Changing a minibinder against a heavy-metal-associated domain

The target is a heavy-metal-associated domain-containing protein from a Bacteroidota bacterium, and the sequence used may be one domain of it. Its binding site spans a helix, a strand and nearby loops, and is rich in arginine and lysine.

Target sequence: MRAYIIAALFGGTGLWAQLDTIRVKSANIVCQTCRRTIIRGLSTQKGIRHVEVNVAQKTIQVVYRPDKTNPDRIRQAIARLGYDADEVPRDPAAFERLPACCKRPEAHEVGP

Starting minibinder, 65 residues: DSLRKIIIIIIIEIINEILDTLDDIVEYLRENGDSKESEEIIREIEKILRKLYYIKSILMDELAQ

This is the structural model for those sequences.
Amino acid sequence: MRAYIIAALFGGTGLWAQLDTIRVKSANIVCQTCRRTIIRGLSTQKGIRHVEVNVAQKTIQVVYRPDKTNPDRIRQAIARLGYDADEVPRDPAAFERLPACCKRPEAHEVGP
Amino acid sequence: DSLRKIIIIIIIEIINEILDTLDDIVEYLRENGDSKESEEIIREIEKILRKLYYIKSILMDELAQ
């Protein structure tokens, strides 16, 4: 009843400020330092609301405002941090600046 | 511990609202401003944006711990 009235007032426009989610695969996520680097780096991008990094699955889940950014910009931002982002290859210079544990082979997770 | 995380979440949400507003103001001034004054205002807002994004990154890193 109140929810229906609110939806009617904002009709099809009620989704204009909604949050969206993207999941990005990044094969060179290998340690918790990678996770920290990605969280801090993406936090400085427009429209980013949440960042979750799964080191074991090598995935980055980003919650964002679609009116402030988009999936392509998010992939490019990840690549500029030195991490592969789906089909977008990492920036080689940024990768070389990463800590040594972030430049290990992508085959396995670095343990605690 | 859980109170500390709640406080950090609230601070991040306040910062996000400020960032959204300031980003909108910069966008408006770039599209509609064409004066020396509007360029100076943009530069000063961008300094504030850089500081707030840095603080946000620290808080988001802290929350992820």
């Amino acid at each position: 009843m109140r929810a229906y009235i609110i939806a009617a007032l904002f009709g099809g426009t009620g989704l204009w400020a909604q949050l969206d989610t993207i999941r990005v695969k990044s094969a060179n996520i290998v340690c918790q330092t990678c996770r920290r680097t990605i969280i801090r780096g993406l936090s400085t991008q427009k429209g980013i609301r949440h960042v979750e990094v799964n080191v074991a699955q090598k995935t980055i889940q980003v919650v964002y405002r679609p009116d402030k950014t988009n999936p392509d910009r998010i992939r490019q931002a990840i690549a500029r941090l030195g991490y592969d982002a789906d089909e977008v290859p990492r920036d080689p210079a940024a990768f070389e600046r990463l800590p040594a544990c972030c430049k290990r082979p992508e085959a396995h997770e670095v343990g605690p | 511990d859980s109170l500390r995380k709640i406080i950090i979440i609230i601070i991040i949400e306040i910062i996000n609202e400020i960032l959204d507003t300031l980003d909108d103001i910069v966008e408006y001034l770039r599209e509609n401003g064409d004066s020396k004054e509007s360029e100076e205002i943009i530069r000063e807002i961008e300094k504030i944006l850089r500081k707030l994004y840095y603080i946000k990154s620290i808080l988001m890193d802290e929350l992820a711990q």

On the binder's first helix, D20 forms salt bridges with target R49 and R65, and D24 pairs with target K68. Binder N16 rests against target R49, and binder D23 against target K46. On the binder's second helix, Y53 meets target T44, M60 lies against target S43 and H50, and D61 pairs with target R36 and R40.

Every structure described here, and every gain, loss or neutral effect, is a computational estimate rather than a measurement. Each candidate is made by changing binder residues in the best design so far.

The first candidate carries D23L and A64Y, and the predicted outcome is a large loss of affinity. Before the changes, D23 touches target K46 and the backbone of A64 hydrogen-bonds to target R35. The candidate cannot be placed reliably on the target, so its contacts offer no explanation.

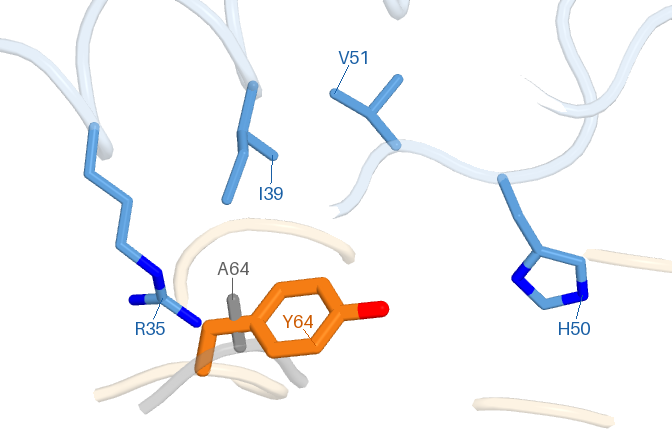
A64Y laid onto the earlier pose, with the old side chain gray, the new one orange, and target R35, I39, H50 and V51 blue. Dashes in these pictures mark polar contacts in a single prediction; the description keeps to bonds found in a majority of the models.

With N16D and D24E, predicted binding comes out weaker than for the starting design. An added acid near target R49 and a longer acid near target K68 both look like good charge matches, yet no dependable binding pose emerges. Complementary charge alone seems insufficient.

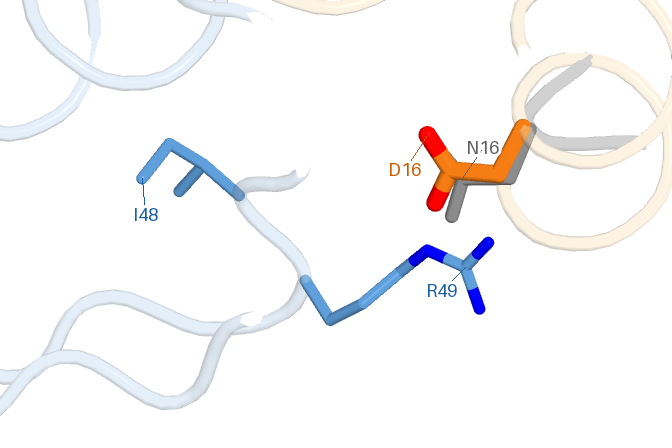
N16D laid onto the earlier pose, beside target I48 and R49.

Next come D23W and D24W, which on this prediction would make binding much weaker. Bulky aromatic rings replace small acids facing target K46 and K68. The pose is uncertain, but tryptophan cannot keep the salt bridge that D24 makes, which may contribute.

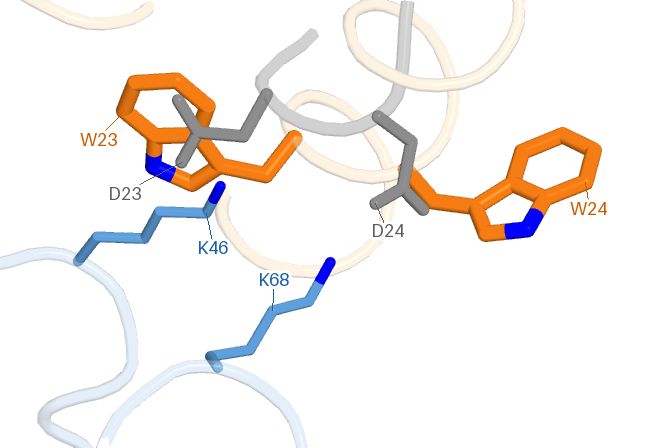
D23W and D24W with target K46 and K68.

When D23N and Y53R are introduced, modelled binding declines sharply. One change removes a negative charge beside target K46, and the other puts a positive charge where tyrosine meets target T44. Both plausibly suit this basic surface poorly, though there is no trustworthy pose to confirm it.

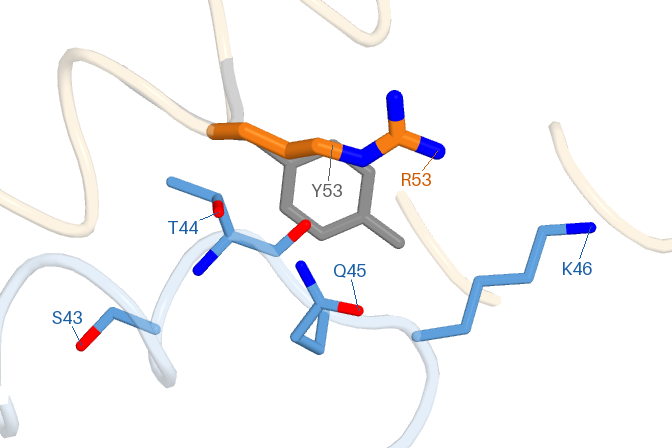
Y53R laid onto the earlier pose, near target S43, T44, Q45 and K46.

The candidate with D20E, Y54H, K56F and D61N is predicted to be a far worse binder. Asparagine lacks the charge that pairs D61 with target R36 and R40, and phenylalanine lacks the amine with which K56 can hydrogen-bond to the backbone of target I48. With four changes and no settled pose, none can be singled out. The starting design remains the best design so far.

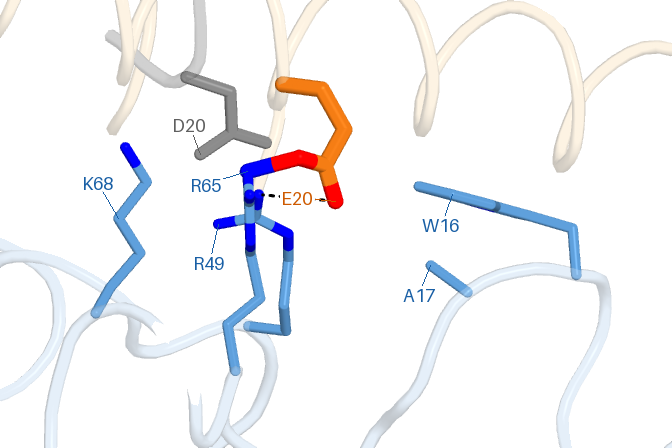
D20E with target residues including R49, R65 and K68.

For the combination of L49I, Y53G, M60L and D61Q, computed affinity rises above that of the starting design. The binder shifts on the target. L60 now lies against target I39 and H50, while Q61 gives up the aspartate's salt bridges and rests on target R36 and I39. G53 only grazes target S43 and T44, and I49 just reaches that same threonine.

Elsewhere, binder N16 gains a hydrogen bond to the backbone of target R49, binder E27 pairs with target K46, and binder Y54 settles against target R40. Binder A64 loses its hydrogen bond to target R35. Removing the large ring at position 53 may let the helices seat differently, but no change is tested alone. All four are carried forward.

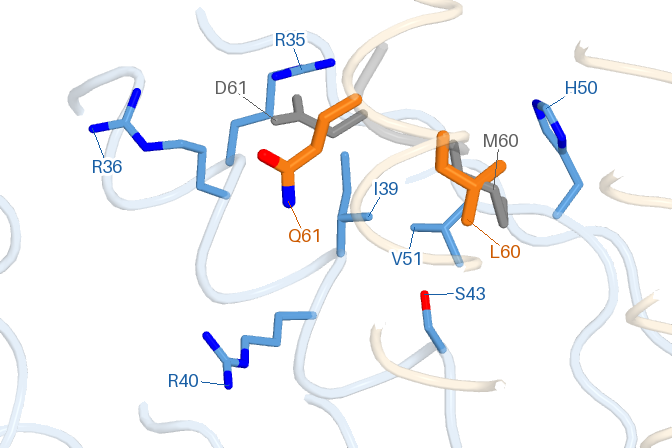
M60L and D61Q, with the old binder laid onto the new pose, near target R36, I39, R40 and H50.

For I12K with N16S, the predicted outcome is a large loss of affinity. K12 makes a hydrogen bond to the backbone of target R49, which I12 only brushes. However, the shorter S16 loses the asparagine's bond to that backbone, and binder K56 loses its bond to the backbone of target S43. The new bond apparently does not make up for the old ones.

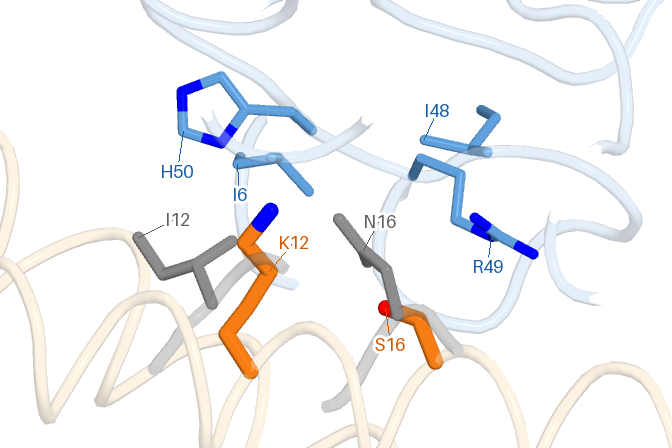
N16S and I12K with target I6, I48, R49 and H50.

With G53Y and Q61D, modelled binding comes out far weaker than for the best design so far. Both changes restore starting residues, and the binder no longer finds a well-defined pose. This suggests that G53, Q61 or both support the shifted arrangement, even though aspartate looks like the natural partner for the target's arginines.

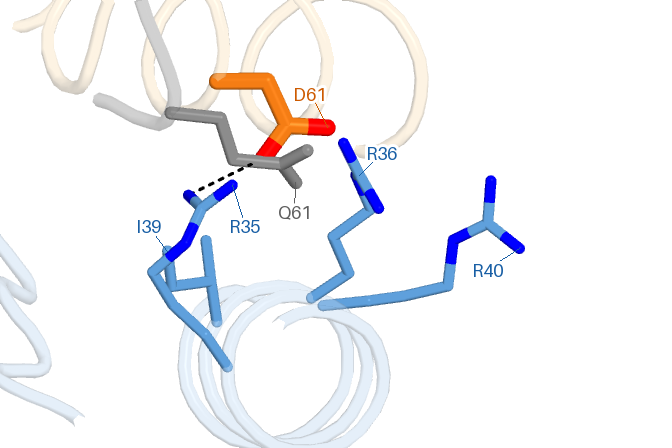
Q61D with target R35, R36, I39 and R40.

According to the prediction, D20N and Q61F would make binding much weaker. Asparagine removes the charge that pairs with target R49 and R65, while phenylalanine puts a rigid ring where glutamine fits against target R36 and I39. Either could be responsible, as the new contacts cannot be read reliably.

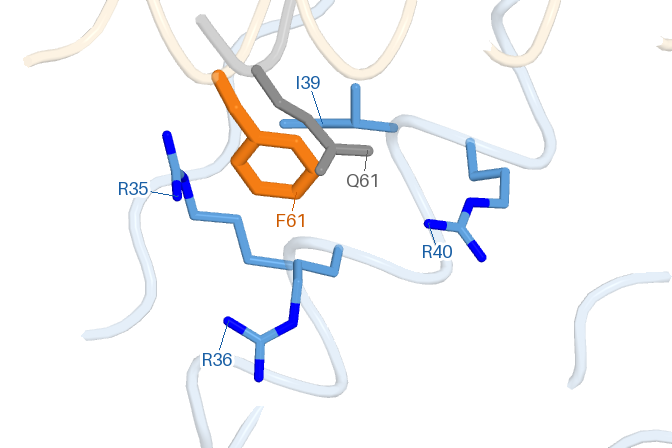
Q61F with target R35, R36, I39 and R40.

When D23L and A64Y are introduced into the best design so far, predicted binding improves. L23 keeps the contact with target K46, presumably along the lysine's hydrocarbon stem, and binder D24 gains a salt bridge to that lysine. Where A64 hardly reaches target R35, Y64 hydrogen-bonds to target H50 and lies across target H50, V51 and E52.

Both changes are kept. The same pair fares badly in the starting design, so the shifted pose probably creates the opportunity. A rejected change can be worth revisiting once its surroundings differ.

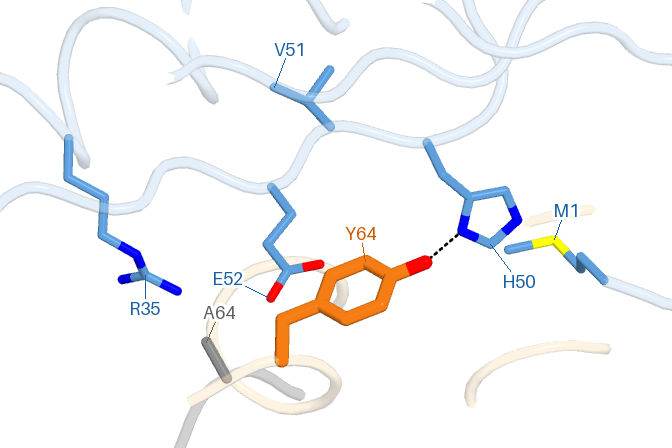
A64Y with target residues including R35, H50, V51 and E52.

The candidate with E17D and D20E is predicted to be a better binder. D17 keeps the salt bridge to target R49. E20 keeps those to target R49 and R65, stays against target K68, and now also lies along target R49. Charge is unchanged, so the gain may come from side-chain lengths that fit this cluster better. Both changes go forward.

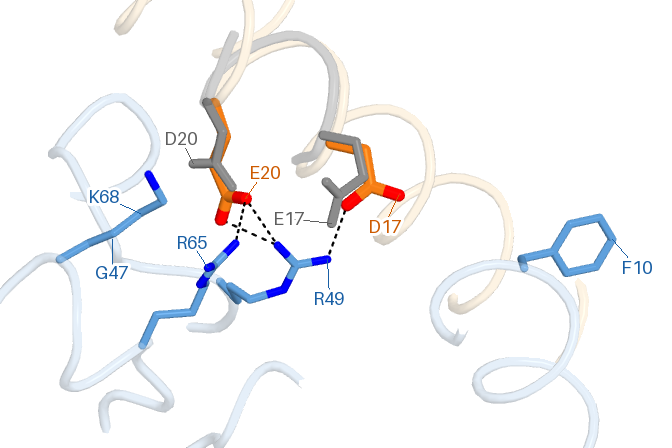
D20E and E17D with target residues including R49, R65 and K68.

The I9R and R50K candidate's expected affinity stays about level with the best design so far. Neither position holds a lasting contact with the target before or after. Binder E20 loses its contact with target K68 at little apparent cost. The changes are not kept.

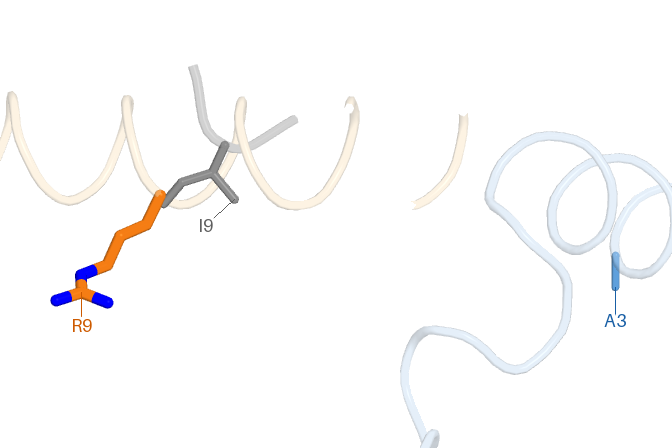
I9R with target A3.

For S38A with I45L, the predicted outcome is essentially no change in affinity. Both sit on the binder's second helix, and neither the old nor the new side chains engage the target steadily, which probably explains the result. The best design so far stands.

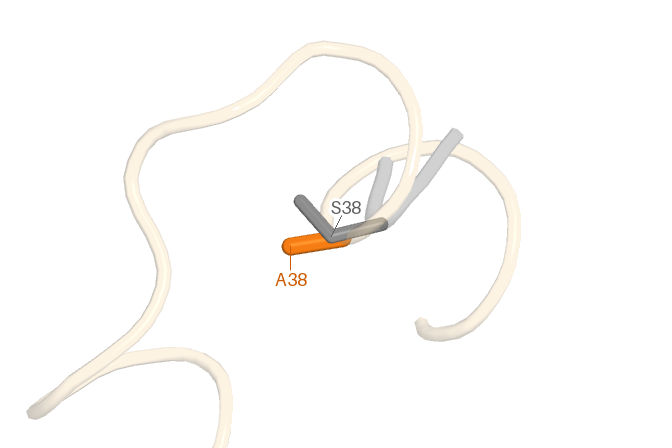
S38A, with no target residue close enough to be drawn.

With D17E, K56P, L60V and Y64S, computed binding comes out far weaker. Proline tends to disrupt a helix, and here it replaces a lysine that hydrogen-bonds to the backbone of target S43 and I48. Valine has less reach toward target I39 and H50, and serine cannot cover the target strand as tyrosine does. No clear pose remains, so these possible costs cannot be separated.

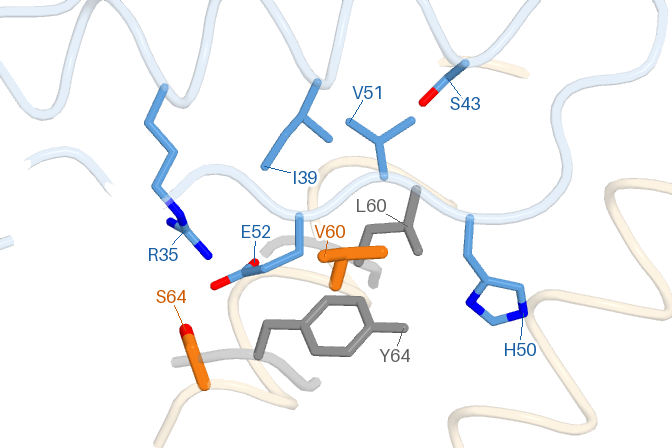
L60V and Y64S laid onto the earlier pose, near target I39, H50, V51 and E52.

S2P and S38A would, on this prediction, leave binding about the same. Neither position makes a sustained target contact in either form. This proline sits at the very start of the binder's first helix, where proline is generally easier to accommodate. Neither change is adopted.

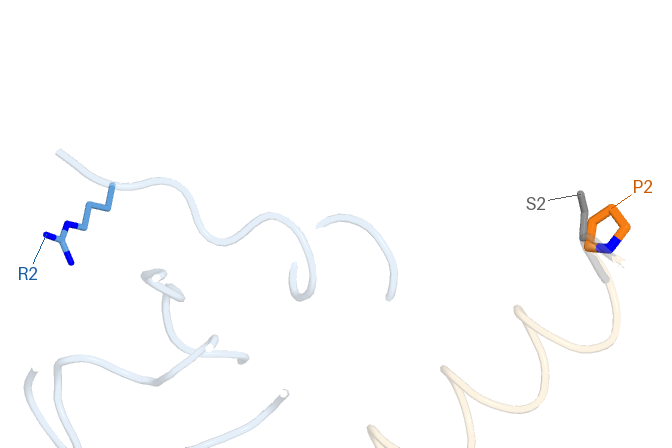
S2P with target R2.

When L23I and E27L are introduced, predicted binding declines steeply. L27 loses the glutamate's salt bridge to target K46, and I23 only skims target T44 and K46, whereas leucine rests against the lysine. Loosening the hold on that lysine is the likely cause, though the share of each change is unknown.

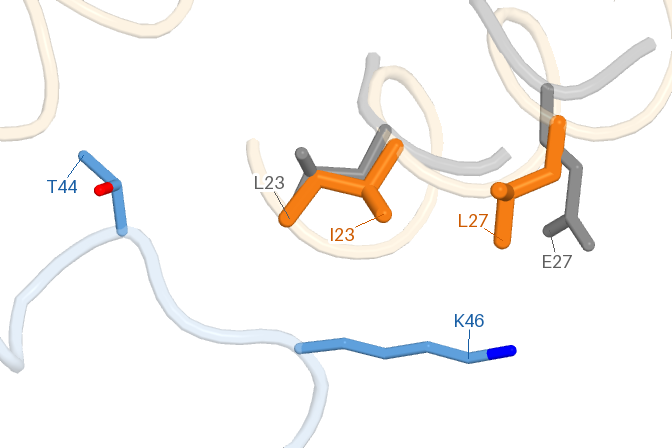
L23I and E27L with target T44 and K46.

The candidate with L19I, E20D, G53Y and Q61D is predicted to be a much poorer binder. L19 has only a glancing contact with target S43, and E20D shortens the acid serving target R49 and R65. The pose is unresolved, as it is when G53Y and Q61D are tried by themselves, so that pair may again be responsible.

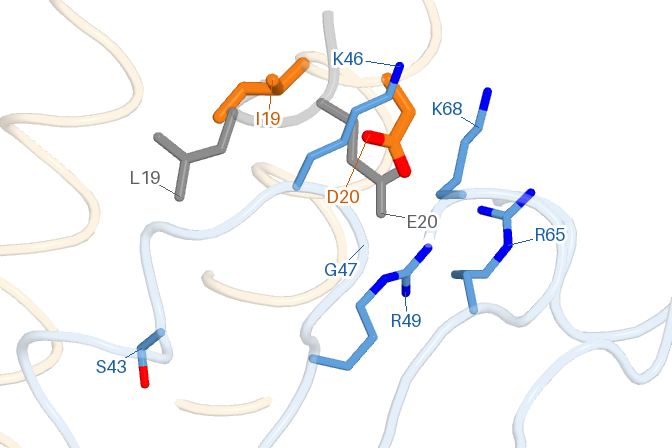
E20D and L19I with target residues including S43, R49, R65 and K68.

The best design overall carries E17D, D20E, D23L, L49I, Y53G, M60L, D61Q and A64Y. It is predicted to bind far better than the start, and its interface is modelled with confidence.

Final sequence: DSLRKIIIIIIIEIINDILETLLDIVEYLRENGDSKESEEIIREIEKIIRKLGYIKSILLQELYQ

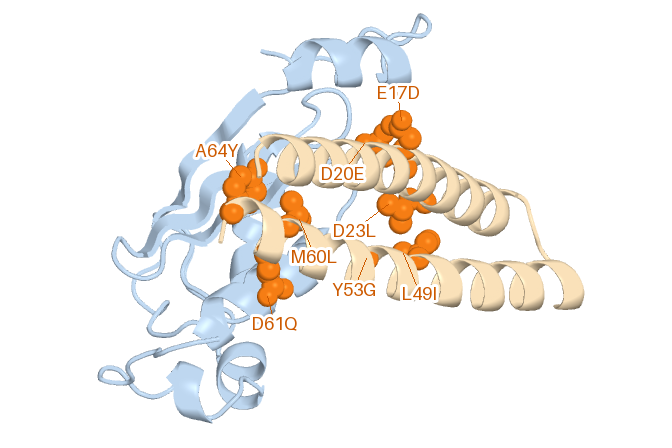
The final complex, with the target pale blue, the binder pale orange and side chains that differ from the start as orange spheres.

On the binder's first helix, the predictions favor acids placed to meet the target's basic residues: E13 and D17 for target R49, E20 for target R49 and R65, D24 for target K68, and E27 for target K46. Among these, they favor asparagine at 16 to bond with the backbone of target R49, and leucine at 23 to lie against target K46.

On the second helix, they favor fit and hydrogen bonding. Glycine at 53 and neutral glutamine at 61 are preferred as a pair, with lysine at 56 reaching the target backbone, leucine at 60 against target I39 and H50, and tyrosine at 64 across the target strand. The preference for binder L23 and Y64 appears only after the pose shifts.

The predictions argue against removing the acids at binder positions 20, 24 and 27, shortening N16, putting proline within the contact helix, or restoring Y53 with D61, although each lesson comes from changes made in groups. Candidates that alter only positions without steady target contacts leave predicted binding about where it is.